A tyrosine on a strand of ATP--cob(I)alamin adenosyltransferase, from Pseudomonadota, marks a site where hydrophobic side chains lie among helices rich in lysine and arginine. The binder is a nanobody, numbered sequentially rather than by an antibody scheme. Every structure and outcome here is a prediction, with no measured affinity behind it.

Target: MSLDPAIFTVHDIREFPFVVFNQAAATPGYALQWETEMEALLRHGQPFVVVYDQLGTDETHEDRKHRGLWLKHNKEPLGHVCKALISIEPDDVRRAEILAMSGVTVKAFGIAHEVVATGGEALALARRLTAVQG

Starting nanobody: QVQLVESGGGLVQAGGSLRLSCAASGRKIGDYASGWFRQAPGKEREFVAVVWGDDSSTDYAHSVKGRFTISRDNAKNTVYLQMNSLKPEDTAVYYCAVMQLSGIPLGYNYWGQGTQVTVSS

This is the structural model for those sequences.
């Protein structure tokens, strides 16, 4: 099933399989739209990564709960196509803190969580993770 | 905002036990994952144990499984780490964390200031 760009406002899919989370779209109540987009990515069925660039969102408790429950419920099908969640964090201290959490994220959601310092590193990693190699 | 205060660290002989406590304020921690991490001198901060939100399931680092037990008392808004059969290799600063893992890592994780555990041989 092809991706319809018109339905994507929370994720930027223009550089698919490099899917970028748009922090500006994370306004209260956005979790329903986020879920719609994630389901479209699942139905598309091609390997991808989701990229988070220097996150500091003020996401509401309700949106966080909604997304967490969806991820937990969809762990198995998502793990087949979403190859990683990639955080871009240039600050060494913040990057180390995120890295310490990565093992817990993998256990919780079944998806590798990678942390890099730059967008160039994120792109290189995304290319490696989404390549089909024997 | 969440404030975390650890207590219970100290000096203990190998084979001994300690119980760490992490009292949380500002939010009810039962909706979040709560955990313990540690950092030894010259090493990176590493995962030790986690108790998950409303189902209270637990996970442990391989190096502590069978020796450490994490628990949470939601009425007291407190997370505990019971550490038994301590080894010199367990010497570290132990940090309590409350984690926004109900979703993708979009928000801040909250950390305590740390409590020193020193295990003498």
């Amino acid at each position: 099933m092809s991706l319809d760009p018109a339905i994507f406002t929370v994720h930027d899919i223009r550089e698919f399989p490099f899917v970028v989370f748009n922090q500006a779209a994370a306004t209260p109540g956005y979790a329903l739209q986020w879920e719609t987009e994630m389901e479209a990515l699942l139905r598309h069925g091609q390997p991808f990564v989701v990229v988070y660039d220097q996150l500091g969102t003020d996401e509401t408790h309700e949106d966080r709960k909604h997304r967490g429950l969806w991820l937990k419920h969809n762990k198995e099908p998502l793990g087949h196509v979403c190859k990683a969640l990639i955080s871009i964090e240039p600050d060494d201290v913040r990057r180390a803190e995120i890295l310490a959490m990565s093992g817990v994220t993998v256990k919780a959601f079944g998806i590798a969580h990678e942390v890099v310092a730059t967008g160039g590193e994120a792109l290189a990693l995304a290319r490696r993770l989404t390549a089909v190699q024997g | 905002q969440v404030q975390l205060v650890e207590s219970g660290g100290g000096l203990v002989q190998a084979g001994g036990s300690l119980r760490l406590s992490c009292a949380a304020s500002g939010r009810k921690i039962g909706d979040y994952a709560s955990g313990w991490f540690r950092q030894a001198p010259g090493k990176e901060r590493e995962f030790v144990a986690v108790v998950w939100g409303d189902d209270s399931s637990t996970d442990y680092a391989h190096s502590v499984k069978g020796r450490f037990t994490i628990s949470r008392d939601n009425a007291k808004n407190t997370v505990y780490l019971q550490m038994n059969s301590l080894k010199p290799e367990d010497t570290a600063v132990y940090y309590c964390a409350v984690m926004q893992l109900s979703g993708i890592p979009l928000g801040y994780n909250y950390w305590g200031q740390g409590t020193q555990v020193t295990v003498s041989s």

The nanobody's CDR3 reaches that tyrosine, target Y52, while its CDR2 and framework rest against target V104, A108 and their neighbours. Substitutions are always in the binder, and each round is compared with the working design, the best so far.

The first round makes P105I in CDR3, where the proline lies against target H113. Predicted binding is essentially unchanged, and the proline stays. Isoleucine touches target Y52 and L85 instead, apparently trading one hydrophobic contact for another of similar worth.

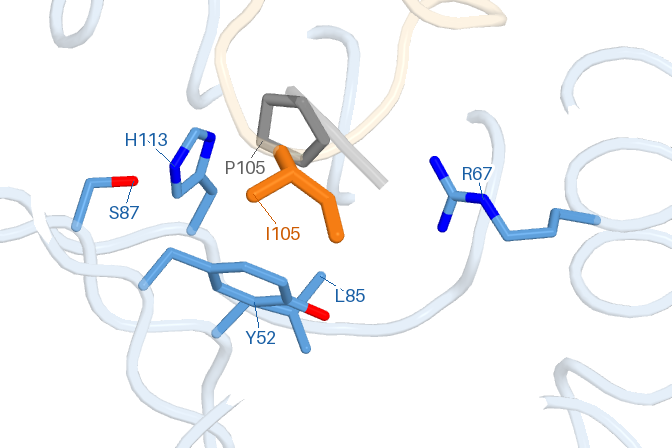
P105I near target Y52, L85 and H113, with the old side chain gray, the new one orange and target residues blue. Here and below, any dashes link polar atoms that lie close in one sampled model; the discussion ignores those that don't recur across predictions.

Next, L101M replaces a CDR3 leucine that has no consistent contact with the target. Predicted affinity rises, and the substitution joins the working design. Methionine reaches target E59, and binder D31 gains a hydrogen bond to target H61. The unbranched, flexible side chain may settle against this loop more easily.

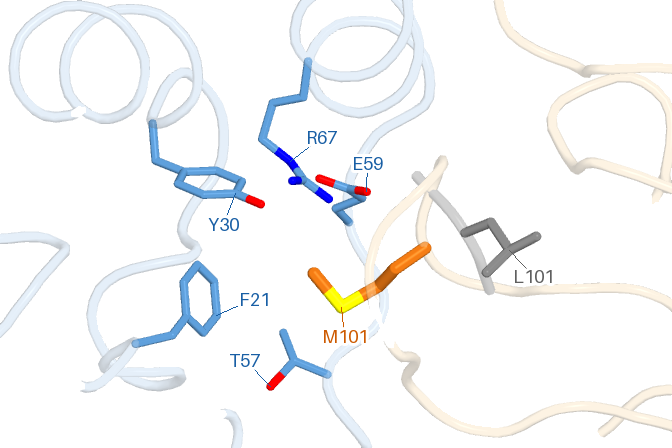
L101M near target T57, E59 and R67, with the old binder overlaid on the new pose.

Q100T changes the neighbouring glutamine, whose backbone hydrogen bonds to target R64. The design ranks about level, so glutamine is kept. Threonine preserves that bond and touches target D58. A bond made through the backbone probably depends little on the side chain.

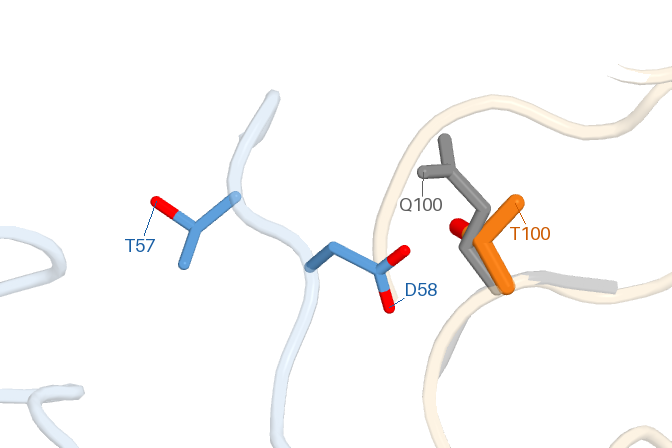
Q100T beside target T57 and D58.

S102D puts a negative charge on a CDR3 position that rests against target R64. Predicted binding is much the same, and serine remains. Aspartate still lies against the arginine but forms no salt bridge, so nearby opposite charges need not bring a gain.

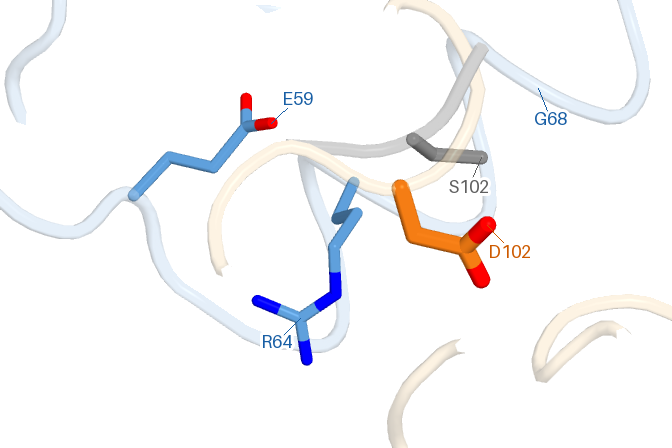
S102D with target E59, R64 and G68.

N109A trims a CDR3 asparagine in contact with target M101. Predicted binding is stronger, and alanine is carried forward. It keeps that contact, while binder S102 gains a hydrogen bond to target R67, binder I104 reaches target L85, and binder L106 pairs its backbone with target G56. A small nonpolar group may suit the methionine better and let the loop reseat, although the binder's own M101 loses target E59.

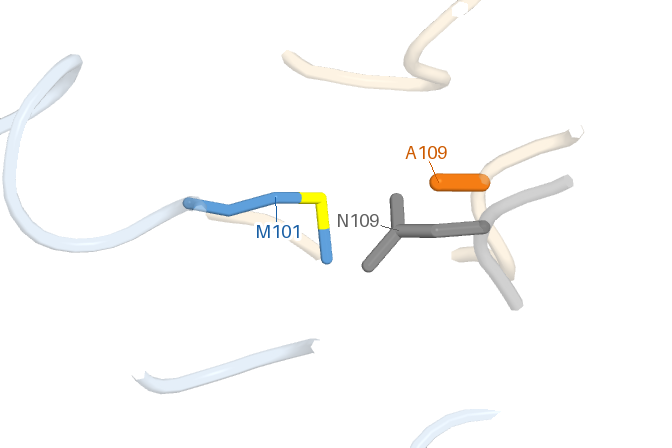
N109A beside target M101.

The following round pairs S57D with I104A. The CDR2 serine only grazes target K72, while the CDR3 isoleucine sits among target Y52, L71 and L85. The pair comes out behind in the prediction. Aspartate forms a salt bridge with K72, and alanine keeps Y52 and adds a backbone hydrogen bond to target R67. However, the pose shifts and binder S102 loses its hold on target R64 and R67. Neither substitution can be blamed separately.

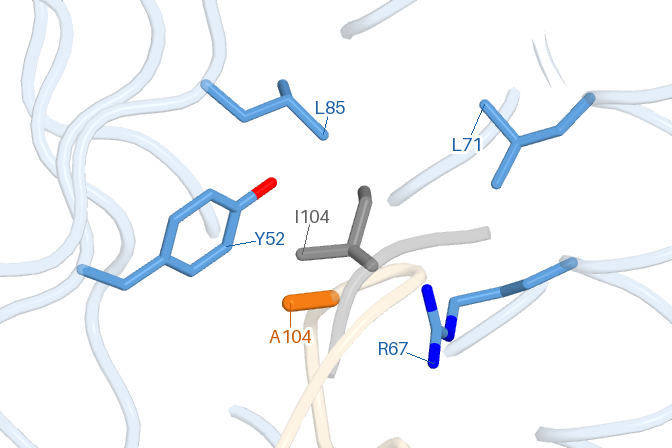
I104A with target Y52, R67, L71 and L85.

S102R and L106V then go in together. The serine touches target R64 and hydrogen bonds to R67; the leucine lies against target F21, Y52 and R67, its backbone bonded to G56 and T57. Predicted affinity falls. Arginine barely reaches R67, and valine has no lasting contact. Either loss could account for the decline.

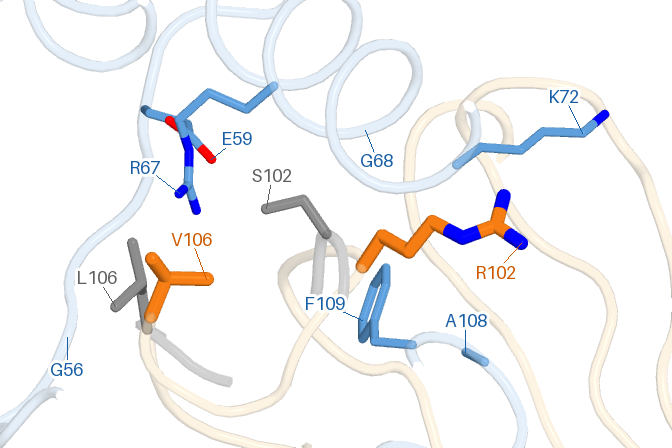
S102R and L106V with target G56, E59, R67 and G68.

Y108D replaces a CDR3 tyrosine that rests on target L55 and R94. Predicted binding is reduced. Aspartate only brushes target T57, with no salt bridge to R94, and binder L106 loses target Y52. The ring's broad surface seems more useful here than a complementary charge.

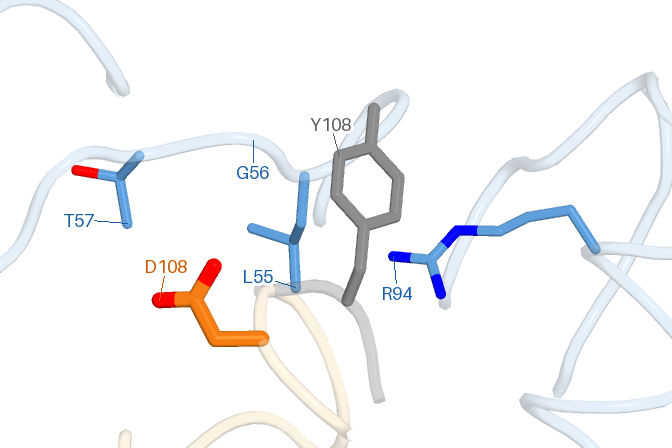
Y108D with target L55, T57 and R94.

S57Y is combined with L106V, enlarging the serine at the edge of target K72 and shortening the leucine on target F21, Y52 and R67. Predicted binding is far weaker. The pose moves, leaving the tyrosine only glancing contact with target A108 and the valine barely reaching target S87. Neither appears to replace the leucine's packing.

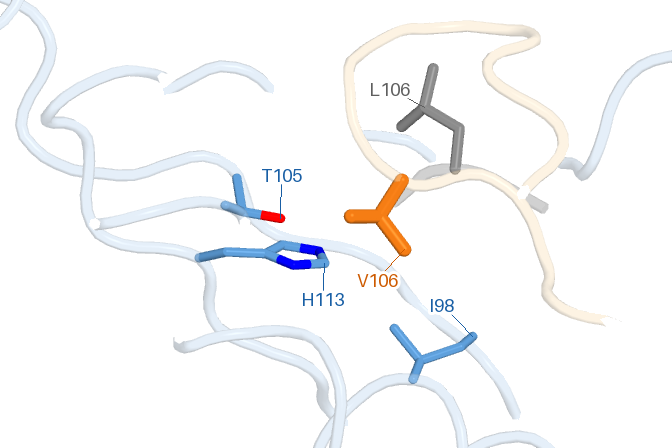
L106V with target I98, T105 and H113, the old binder overlaid on the new pose.

L106V is now made alone, on the same leucine with its aromatic contacts and backbone bonds. The design ranks lower. Valine keeps target Y52 but loses F21, R67 and the bonds to G56 and T57. Being a carbon shorter and branched nearer the backbone, it probably cannot span the same surface. The milder decline suggests that S57Y added to the previous one.

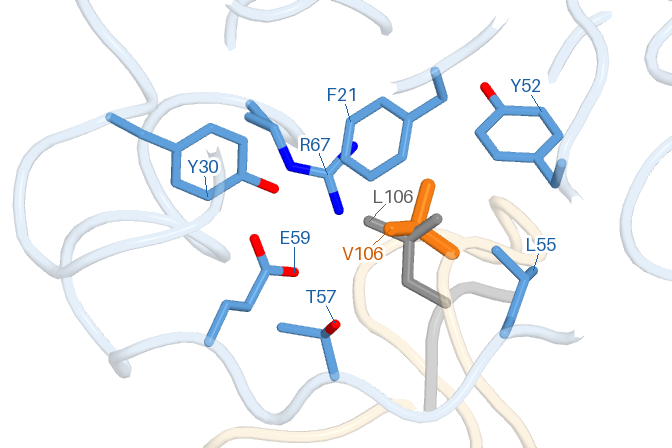
L106V with target F21, Y52, T57 and R67.

S102R also gets a round by itself, replacing the serine that touches target R64 and bonds to R67. Predicted binding is weaker. Arginine makes only fleeting contact with target R64 and G68, and binder L106 comes away from target F21 and Y52. A long, positive side chain is plausibly a poor fit beside the target's arginines, where the small serine and aspartate are both tolerated.

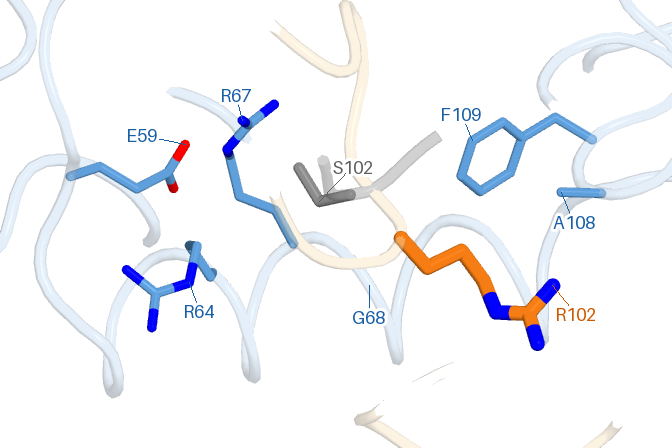
S102R with target R64, R67 and G68.

Y108S returns to the tyrosine on target L55 and R94, this time with a small, neutral replacement. Predicted affinity falls. Serine scarcely touches target M101, and binder I104 and L106 lose target Y52 and F21, respectively. Since aspartate also ranks lower, the likely common cause is the missing ring, which may brace the rest of CDR3.

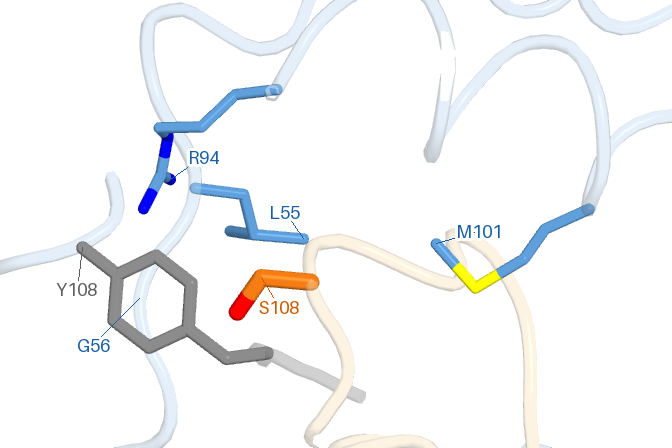
Y108S with target L55, R94 and M101.

P105M replaces the proline, which now contacts target M101 and H113. It comes out behind in the prediction. Methionine touches target Y52 and H113, but the pose shifts and binder S102 leaves target R64 and R67. Perhaps it restrains the loop less than proline or the branched isoleucine does.

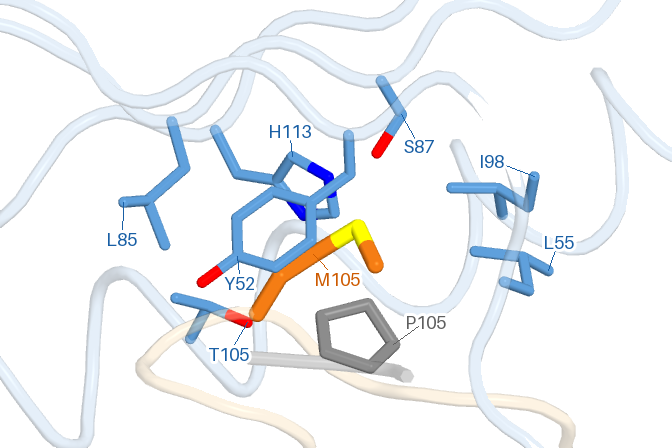
P105M with target Y52, L85 and H113.

In CDR2, W52I removes a tryptophan that covers target V104, A108 and F109. Predicted binding is reduced. Isoleucine retains only V104, the pose changes, and binder L106 and Y108 lose target F21 and R94, respectively. The wide indole ring probably helps position the whole nanobody on this helix.

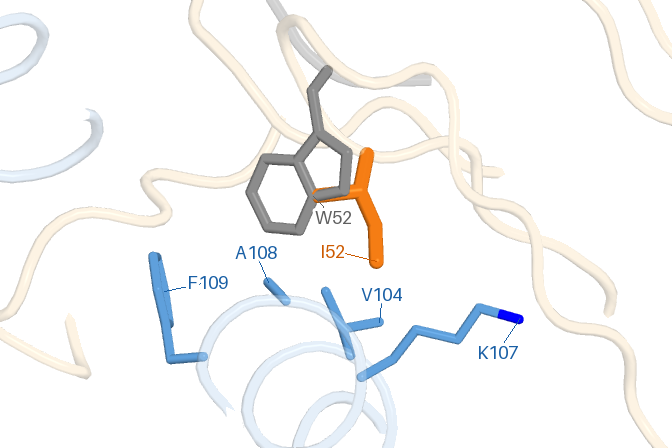
W52I with target V104, A108 and F109.

I104W enlarges the isoleucine nestled among target Y52, L71 and L85. The design ranks lower. Tryptophan keeps those partners and extends to target M38, V50, L78 and F109, yet binder S102 loses target R64 and R67. The bulky ring may displace the loop, though the contacts do not fully explain the result. Touching more of the target does not guarantee a better prediction.

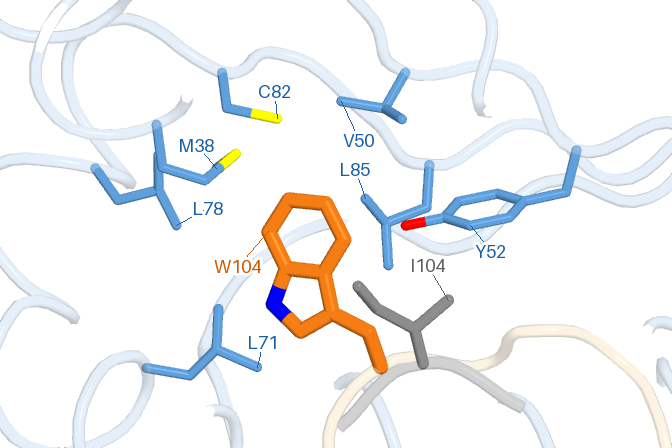
I104W among target M38, V50, Y52, L71, L78 and L85.

I104A and P105I are then combined, changing the isoleucine on target Y52, L71 and L85 and the proline on target M101 and H113. Predicted binding is improved, and both enter the working design. Alanine touches L71 and L85 and hydrogen bonds through its backbone to Y52, while the new isoleucine lies against Y52, L85 and H113. Binder S102 switches to a hydrogen bond with target Q23. Shrinking one residue may make room for its neighbour. The credit belongs to the pair, since P105I was level on an earlier design and I104A is never tested alone.

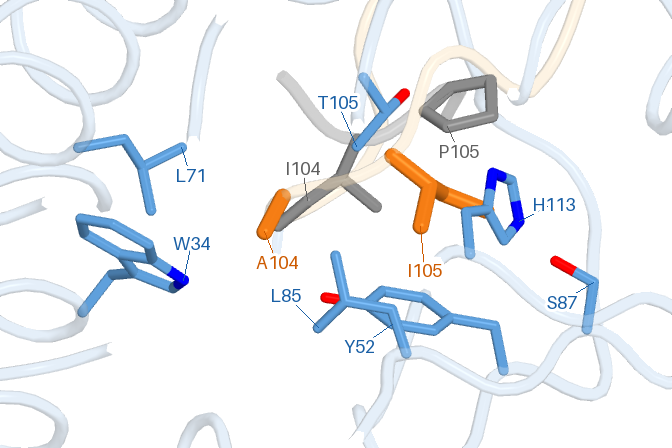
I104A and P105I with target Y52, L71, L85 and H113.

G53W and S102R come next, replacing a CDR2 glycine with no regular target contact and the serine now bonded to target Q23. Predicted affinity falls sharply. Tryptophan meets target K65 and G68, and arginine lies along target G56, T57 and D58, bonding to the T57 backbone. Meanwhile, binder D54 loses target K65 and L69, and binder F37 loses target A100. The added bulk seems to cost established contacts.

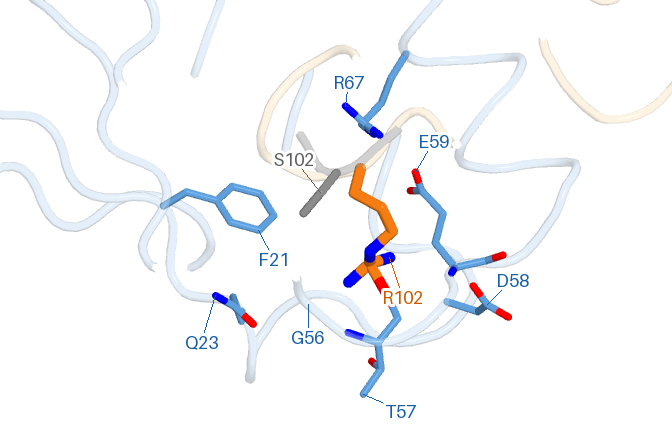
S102R with target Q23, G56, T57 and D58.

G53W is also tried alone on that non-contacting glycine. Predicted binding is weaker. Tryptophan touches target H61 and G68, but binder Y32, F37 and D54 lose target R64, A100 and K65, respectively. Glycine may provide clearance or a backbone shape that CDR2 needs. The smaller drop suggests that S102R contributed in the preceding round.

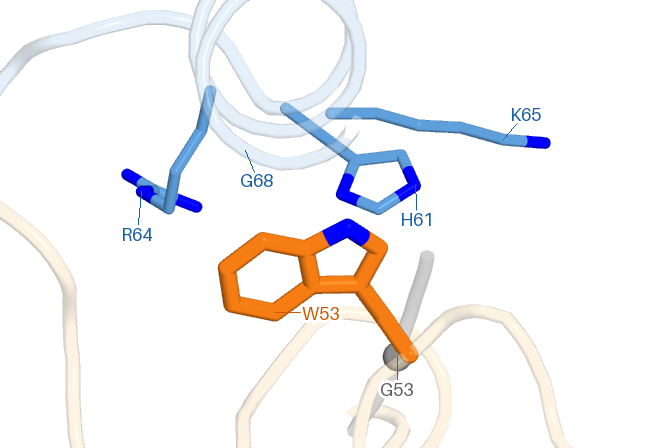
G53W with target H61, R64, K65 and G68.

The best design overall carries L101M, I104A, P105I and N109A, all in CDR3. It ranks far higher than the starting nanobody, and its predicted interface is moderately confident.

Final nanobody: QVQLVESGGGLVQAGGSLRLSCAASGRKIGDYASGWFRQAPGKEREFVAVVWGDDSSTDYAHSVKGRFTISRDNAKNTVYLQMNSLKPEDTAVYYCAVMQMSGAILGYAYWGQGTQVTVSS

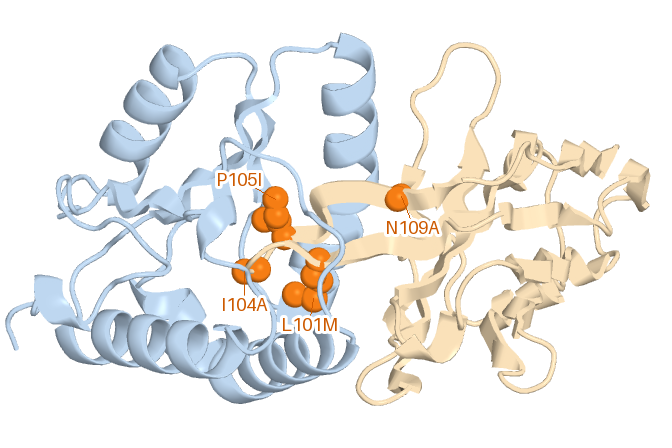
The final complex, with the target pale blue, the binder pale orange and the side chains that differ from the start as orange spheres.

For this target, the predictions favor a CDR3 shaped to the hydrophobic patch of target Y52, L71, L85 and H113, with alanine at binder position 104 paired with isoleucine at 105. They prefer methionine to leucine at binder 101, a small residue at 102, leucine to valine at 106, tyrosine at 108 against target R94, and alanine at 109 against target M101. In CDR2, they favor tryptophan at 52 over target V104, A108 and F109, followed by glycine. Binder F37 and F47 also cover target V104, and binder D54 and D55 form salt bridges with target K72, though these go untested.

The changes to avoid, by these predictions, are arginine at binder 102, tryptophan at 53 or 104, methionine at 105, and smaller side chains at 52, 106 or 108. No added charge improves predicted binding in these rounds; the gains come from modest nonpolar substitutions that appear to help CDR3 fit.